User: A tryptophan lies among phenylalanines and many charged side chains at this site on a bacterial DNA alkylation repair protein. What does a minibinder need to fit there?

Target sequence: MTAKEFIERLSSFKDEKEIDKVKKFFKGNDGVTRHFGVRFGNVFNTAKEFSTMPLEEINKLLDSEFYEVRMGAVSIMDFQAANKKISGEMKKELFDLYLKRHDRLNNWDFVDRGARNIIGEYLIDKPRAILYTLAESADPWERRTAIVSTHAFIRRNDVEDTFAIAEILVHDPDELVNKAVGSWIREAGKKAPERHHSFLDRYVKTMPATTFSYAIEKLDPEIKKQYKALRKG

Starting binder, 87 residues: MTKREILESLLTEEQIEFLEDLVDEHFVSMDEFFDIADDALREARELRRSSGSRSARRRARELEQDARDTLEDMFQFIVAQFPEDFE

Predicted starting complex, target first:
């Protein structure tokens, strides 16, 4: 399974009429990313077909200027990372590749597609200092990886890094980092209501509107009303 | 068109139940699901409210169809992240 075979298979689904629809997902604004017009269903099905691709070939996919090819690459990496029979060595190789090529994972959906399994699951039983390095990165997509990776910990009722990283990022200038912070505070808050309310109490007046809206979304309606009133007052 | 009506026009009942279960049990939000399409849907509603012209209705239908296609892609993105939960 080669990168060339994957690109050929993927390009067989291209449709110029679909380009504008697919472009709605890309917020990277890098001046070089191109689009085939391949809808996600075909991207992910093709990535699943190629899920045994060697890392060397996956790395070649990450060089592509095509959005759908890079999404395919991270999807293949995610399928491999999620495989229950994956070796510890392969987990580390996927982790290292994701971080090494983060310059090619320059969109919210690349991050959201891969971070939980490739980064978060790898760090379950390891030092997590790298997430705090990512949270301070100049690259907003790396900052997004920091918070999205904590999903793996929340699934195990471990919310500490979610709230700690959210505090670093709560006033982030990037809108898509703001959305991620709100989402993951919301989800960690389901596991730890007191920590959730403590975070909201501290930042209710200063957090970005998008972060606030997402962070309170699943709260009881009366509690949402109270936080909206506190924010105004 | 309500968000529920959009879901019914796009997804099978089984797919809607999957999405709703993820909202209730997992790390998905209905507001996040619709976020990618909000601008197009808002524009379509404004066109239908502010103009009765044939061209405005045609443009509104185009925006609504584009929104549905985008939401279908968003659904596939969610399915890819939770494959064991969709079966």

Model: The starting binder meets the site, including that tryptophan, the target's Trp108, with its second and third helices. All structures and outcomes here are computed, and none has been checked by experiment.

User: What does D69E do in the binder's third helix?

Model: Asp69 forms a salt bridge with the target's Lys21 and a backbone hydrogen bond to its Arg39. The variant ranks about level with the start, which remains the running best. Glu69 keeps both interactions, so either length of acidic side chain seems to serve.

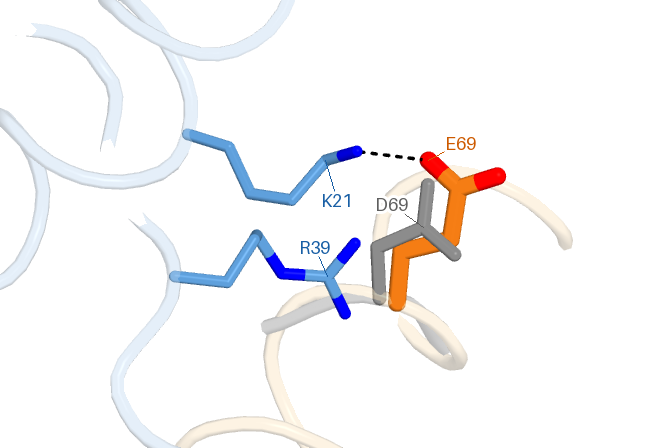
D69E is shown with the old side chain in gray, the new one in orange, and target residues Lys21 and Arg39 in blue. Throughout, dashed lines are the polar contacts of just the one model drawn; the text follows the consensus of the predictions, so the two can differ.

User: And D73V, a turn further along?

Model: Asp73 rests against the target's Phe25, Arg39 and Phe40, forming a salt bridge with the arginine. This variant is a far poorer predicted binder and is dropped. It has no reliable modelled placement, so its contacts are unknown, but losing the charge pair is a plausible cause.

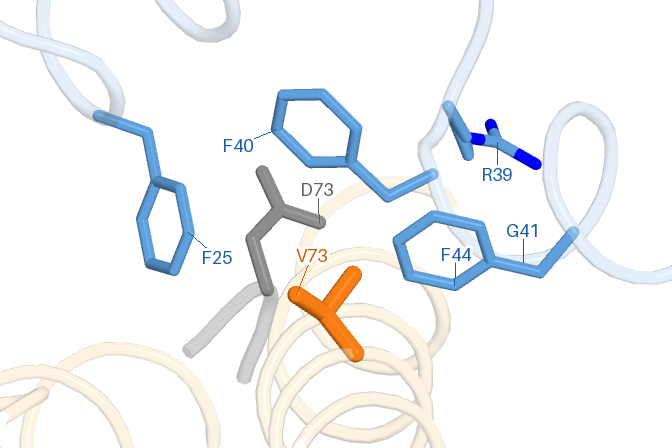
D73V is shown with target residues Phe25, Arg39, Phe40, Gly41 and Phe44.

User: What about Q81S, at the end of that helix?

Model: Gln81 makes a backbone hydrogen bond to the target's Arg116. The substitution is expected to enhance affinity, and the variant becomes the running best. Ser81 keeps that bond while the binder shifts. Its Lys3 gains a salt bridge with target Glu217, though it also nears the like-charged Arg186. Binder Val23 and Val28 lose their backbone bonds to target Lys218, and binder Phe27 leaves target Arg155. The smaller side chain may permit a better seating, but the local contacts don't explain the gain.

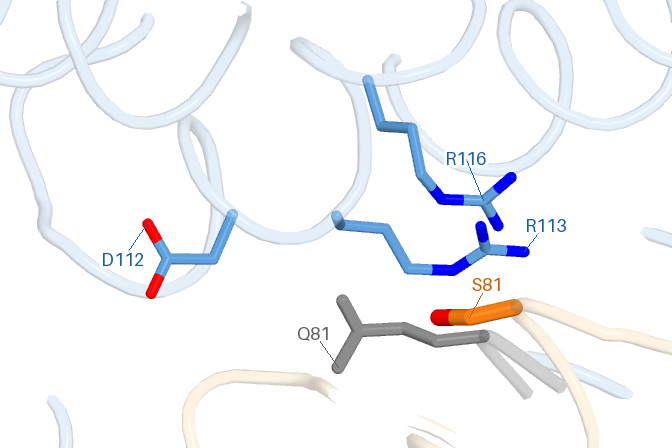
Q81S is shown with target residues Asp112, Arg113 and Arg116.

User: With Ser81 carried forward, how does F27Q fare?

Model: Phe27, in the second helix, now has a backbone hydrogen bond to the target's His151. The predicted effect is neutral, so phenylalanine stays. Gln27 lies against target Arg186 and Lys218 and hydrogen-bonds to Lys190 and Glu217, while binder Glu32 gains a salt bridge with target Arg144. The aromatic ring appears dispensable, although these polar contacts bring no net advantage.

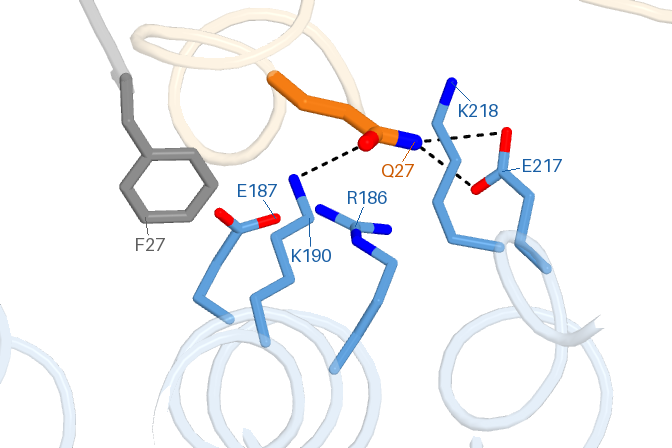
F27Q is shown with the old binder laid onto the new pose, near target Arg186, Glu187, Lys190, Glu217 and Lys218.

User: What happens with D66N in the third helix?

Model: Asp66 forms salt bridges with the target's Lys21 and Lys24. The variant ranks about the same and is not kept. Asn66 still touches Lys21 but cannot pair charges, and binder Asp24 picks up a salt bridge with target Lys218. Either that compensates, or the original bridges contribute little.

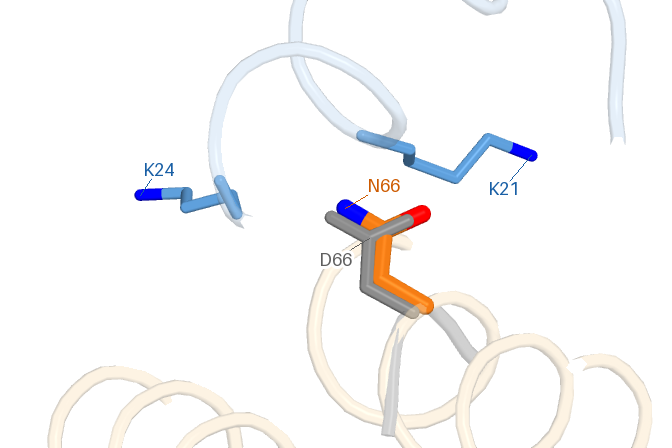
D66N is shown with target residues Lys21 and Lys24.

User: And V28E in the second helix?

Model: Val28 only grazes the target's His151. Predicted affinity is essentially unchanged, so valine stays. Glu28 makes salt bridges with target Lys190 and Lys218 and a backbone bond to Arg186, but sits near the acidic Glu187 and Glu217. Elsewhere, binder Asp85 pairs with target Arg155, while binder Lys3 and Asp69 lose some packing. The gains and costs may cancel.

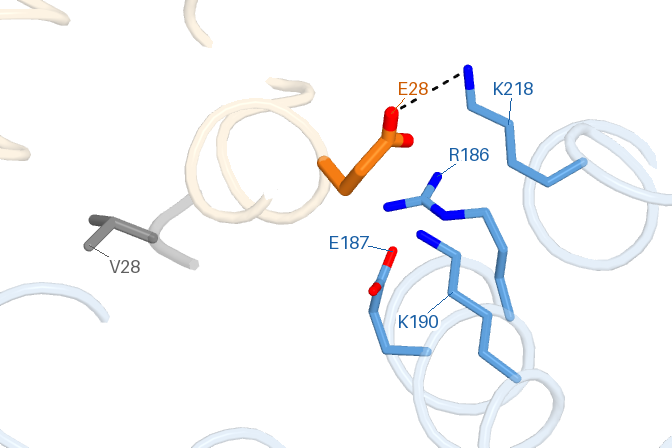
V28E is shown with the old binder laid onto the new pose, near target Arg186, Glu187, Lys190 and Lys218.

User: What does F27D do?

Model: It again replaces Phe27, with its backbone bond to the target's His151. This variant is a better predicted binder and becomes the running best. Asp27 forms salt bridges with target Arg186 and Lys190, makes a backbone bond to Arg186 and leans on Lys218. Binder Glu32 also pairs with target Arg144, but it did so in the Gln27 variant without benefit. The negative charge at position 27 is therefore the likelier cause, apparently outweighing repulsion from the target's nearby Glu187 and Glu217.

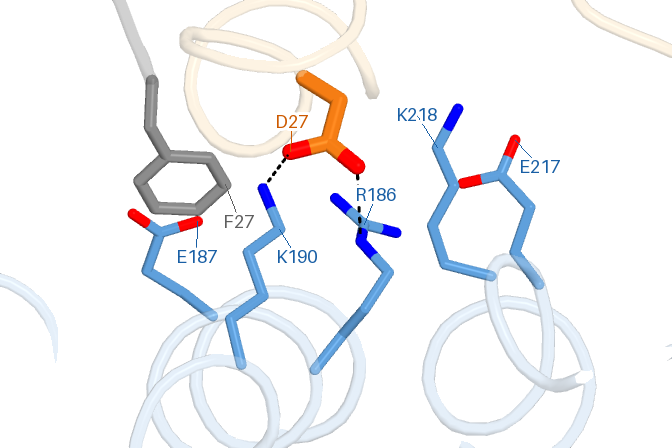
F27D is shown with the old binder laid onto the new pose, near target Arg186, Glu187, Lys190, Glu217 and Lys218.

User: With Asp27 and Ser81 in place, what about Q76N?

Model: Gln76, in the third helix, lies over the target's Phe40 and Gly41. The ranking holds steady, and the running best stands. Asn76 reaches the same residues, suggesting that a shorter amide is enough. Binder Asp66 gains a salt bridge with target Lys21 and binder Pro83 meets target Phe79, while binder Asp73 loses its packing against target Arg39.

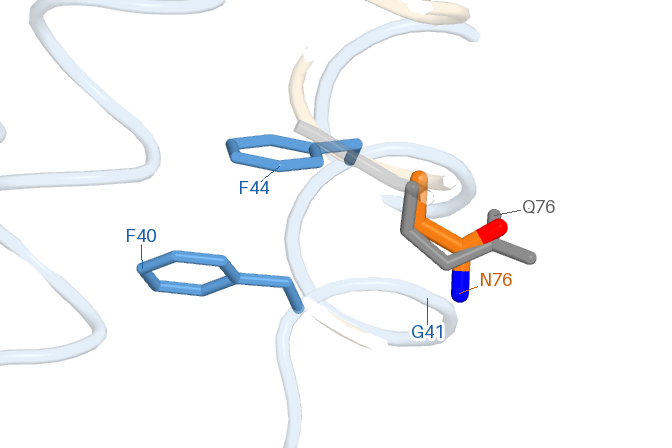
Q76N is shown with target residues Phe40, Gly41 and Phe44.

User: How does D73K compare?

Model: Asp73 still touches the target's Phe25 and Phe40 and pairs with its Arg39. The substitution is expected to reduce affinity and is discarded. Lys73 keeps contact with both rings but loses the arginine, and binder Asp69 loses its backbone bond to Arg39 and its packing against target Lys21. Since valine and lysine both rank below aspartate, the acid's pairing with Arg39 probably matters.

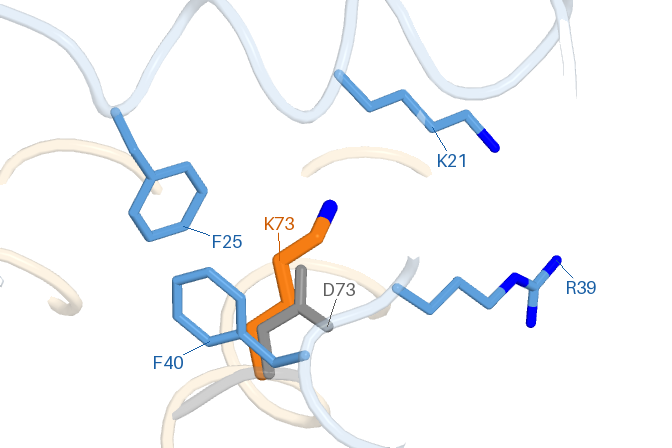
D73K is shown with target residues Lys21, Phe25, Arg39 and Phe40.

User: What about E8R in the first helix?

Model: Glu8 has no lasting contact with the target. The predicted effect is neutral, and the substitution is not adopted. Arg8 finds no steady partner either, so this position is probably too remote for its charge to count.

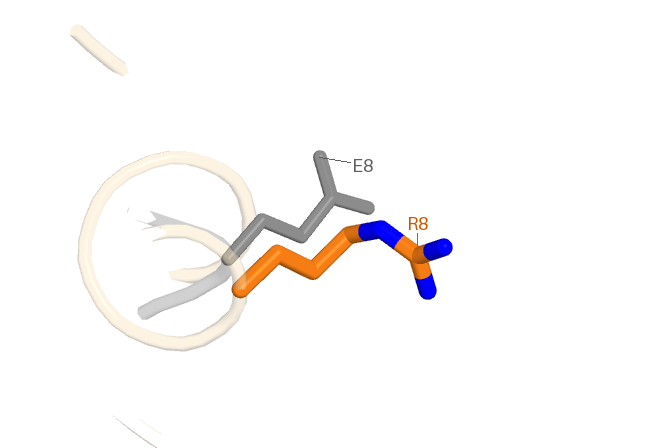
E8R is shown, with no target residue close enough to be drawn.

User: And I36L in the second helix?

Model: Ile36 nestles against the target's Lys24 and Phe25. The variant is a comparable predicted binder, so isoleucine stays. Leu36 covers the same residues, although binder Thr70 loses touch with Phe25. This patch seems to accept either hydrophobic shape.

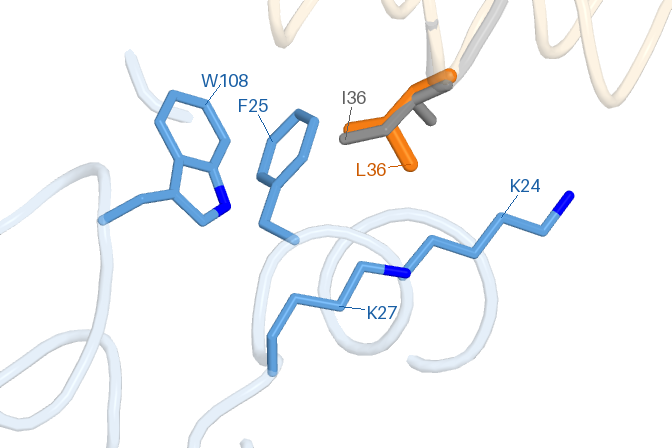
I36L is shown with target residues Lys24, Phe25, Lys27 and Trp108.

User: What comes of Q76Y?

Model: Gln76 contacts the target's Phe40 and Gly41. The substitution is expected neither to help nor to hurt, and is left out. Tyr76 lies on the same spot, and binder Asp69 is no longer close to the like-charged target Glu18. The ring finds no additional partner, which may be why it adds nothing.

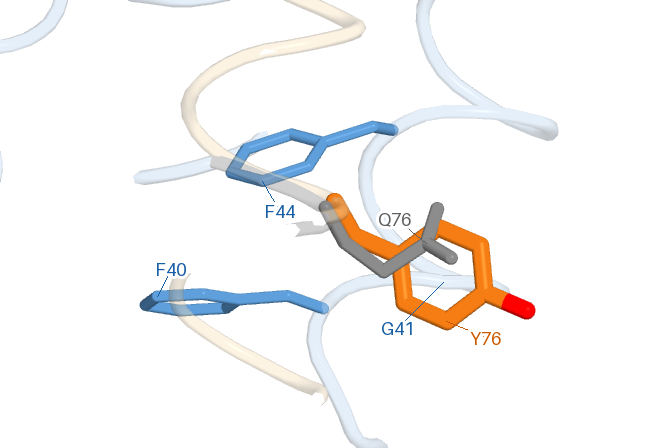
Q76Y is shown with target residues Phe40, Gly41 and Phe44.

User: How about E32R in the second helix?

Model: Glu32 sits against the target's Trp108 and Lys179, with salt bridges to Arg144 and Lys179. The variant ranks alongside the running best and does not replace it. Arg32 keeps the packing and adds contact and a hydrogen bond with target Tyr214, but its former bridge partners now share its charge. Binder Glu84 gains a salt bridge with target Arg116, while binder Thr70 leaves target Phe25. The new contacts may offset the lost bridges.

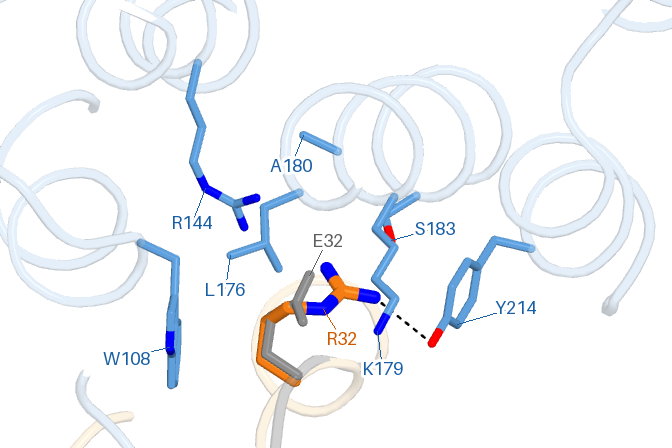
E32R is shown with target residues including Trp108, Arg144, Lys179 and Tyr214.

User: What does K3E do in the first helix?

Model: Lys3 pairs with the target's Glu217 and lies near its positively charged Arg186. Predicted affinity stays about where it was, and lysine is retained. Glu3 pairs with target Lys218 instead and now has Glu217 as a like-charged neighbour. Either charge meets both attraction and repulsion, which probably explains the tie.

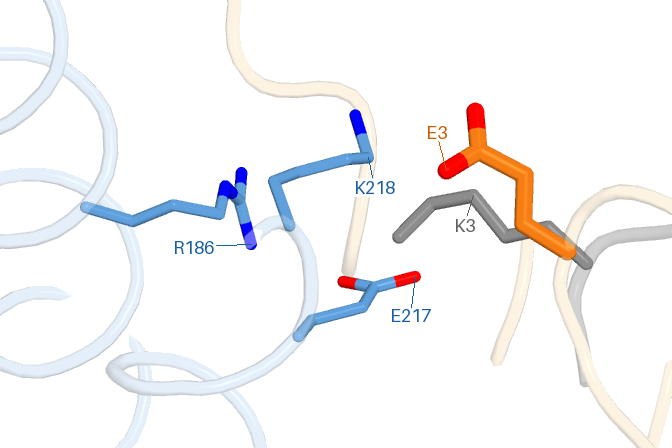
K3E is shown with target residues Arg186, Glu217 and Lys218.

User: And F77W in the third helix?

Model: Phe77 fits among the target's Phe40, Phe44, Asp112 and Arg113. The predicted effect is negligible, so phenylalanine stays. Trp77 keeps those contacts and reaches target Asp109. Binder Val28 gains packing against target His151, while binder Asp73 loses packing against target Arg39. There seems to be room for a larger ring, but no net reward.

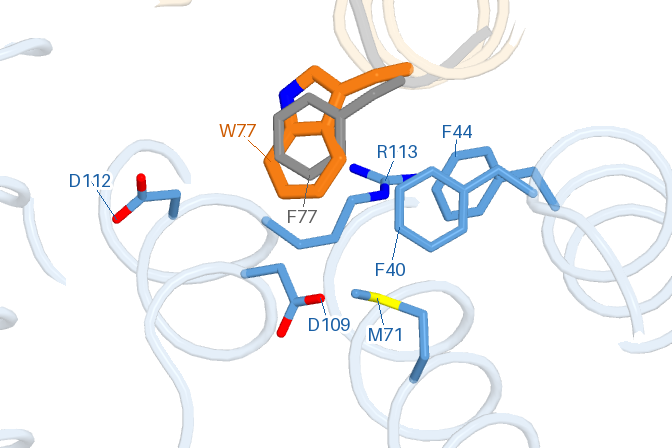
F77W is shown with target residues Phe40, Phe44, Met71, Asp109, Asp112 and Arg113.

User: What happens with Q76L?

Model: Gln76 rests on the target's Phe40 and Gly41. The variant ranks about equal and is not carried forward. Leu76 only brushes target Gly41 and Phe44. Binder Glu32 gains packing against target Arg144, and binder Asp73 loses it against target Arg39. With asparagine, tyrosine and leucine all tolerated, position 76 probably contributes little that is specific.

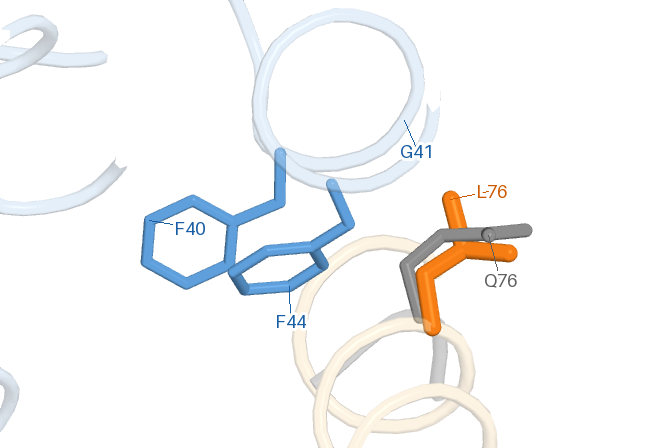
Q76L is shown with target residues Phe40, Gly41 and Phe44.

User: Which design is best overall?

Model: The one carrying Q81S and F27D. It is a far better predicted binder than the start, and its interface is modelled with confidence.

Final sequence: MTKREILESLLTEEQIEFLEDLVDEHDVSMDEFFDIADDALREARELRRSSGSRSARRRARELEQDARDTLEDMFQFIVASFPEDFE

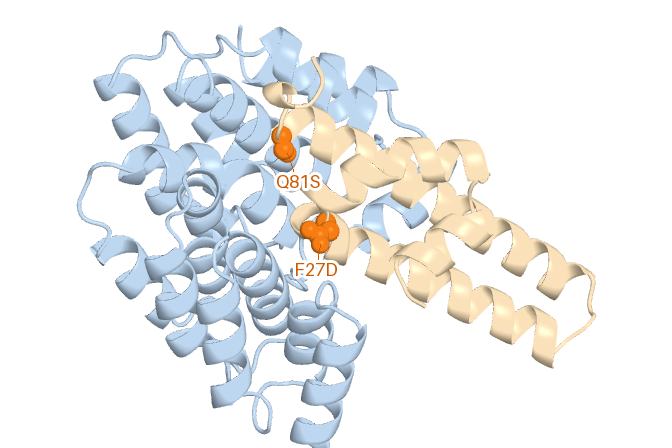
The whole final complex is shown with the target in pale blue, the binder in pale orange, and the side chains changed by F27D and Q81S as orange spheres.

User: So what does this target want from a binder?

Model: The predictions favor acidic side chains facing the target's basic residues, around a hydrophobic centre. The clearest cases are binder Asp73 against target Arg39, and binder Asp27 against target Arg186 and Lys190. They also favor serine over glutamine at position 81, possibly through a change in seating.

In the centre, binder Phe33, Ile36 and Phe77 together cover the target's Phe25, Phe40, Phe44 and Trp108. Leucine serves about equally at 36 and tryptophan at 77, but polar residues there, and any change at 33, are untested. Binder positions 3, 8, 28, 32, 66, 69 and 76 tolerate the substitutions tried.

The main thing to avoid is giving up the acid at 73, where both valine and lysine are expected to hurt. Nor should an added salt bridge be taken as a predicted gain: as binder Glu28 suggests, neighbouring like charges and packing lost elsewhere may cancel it.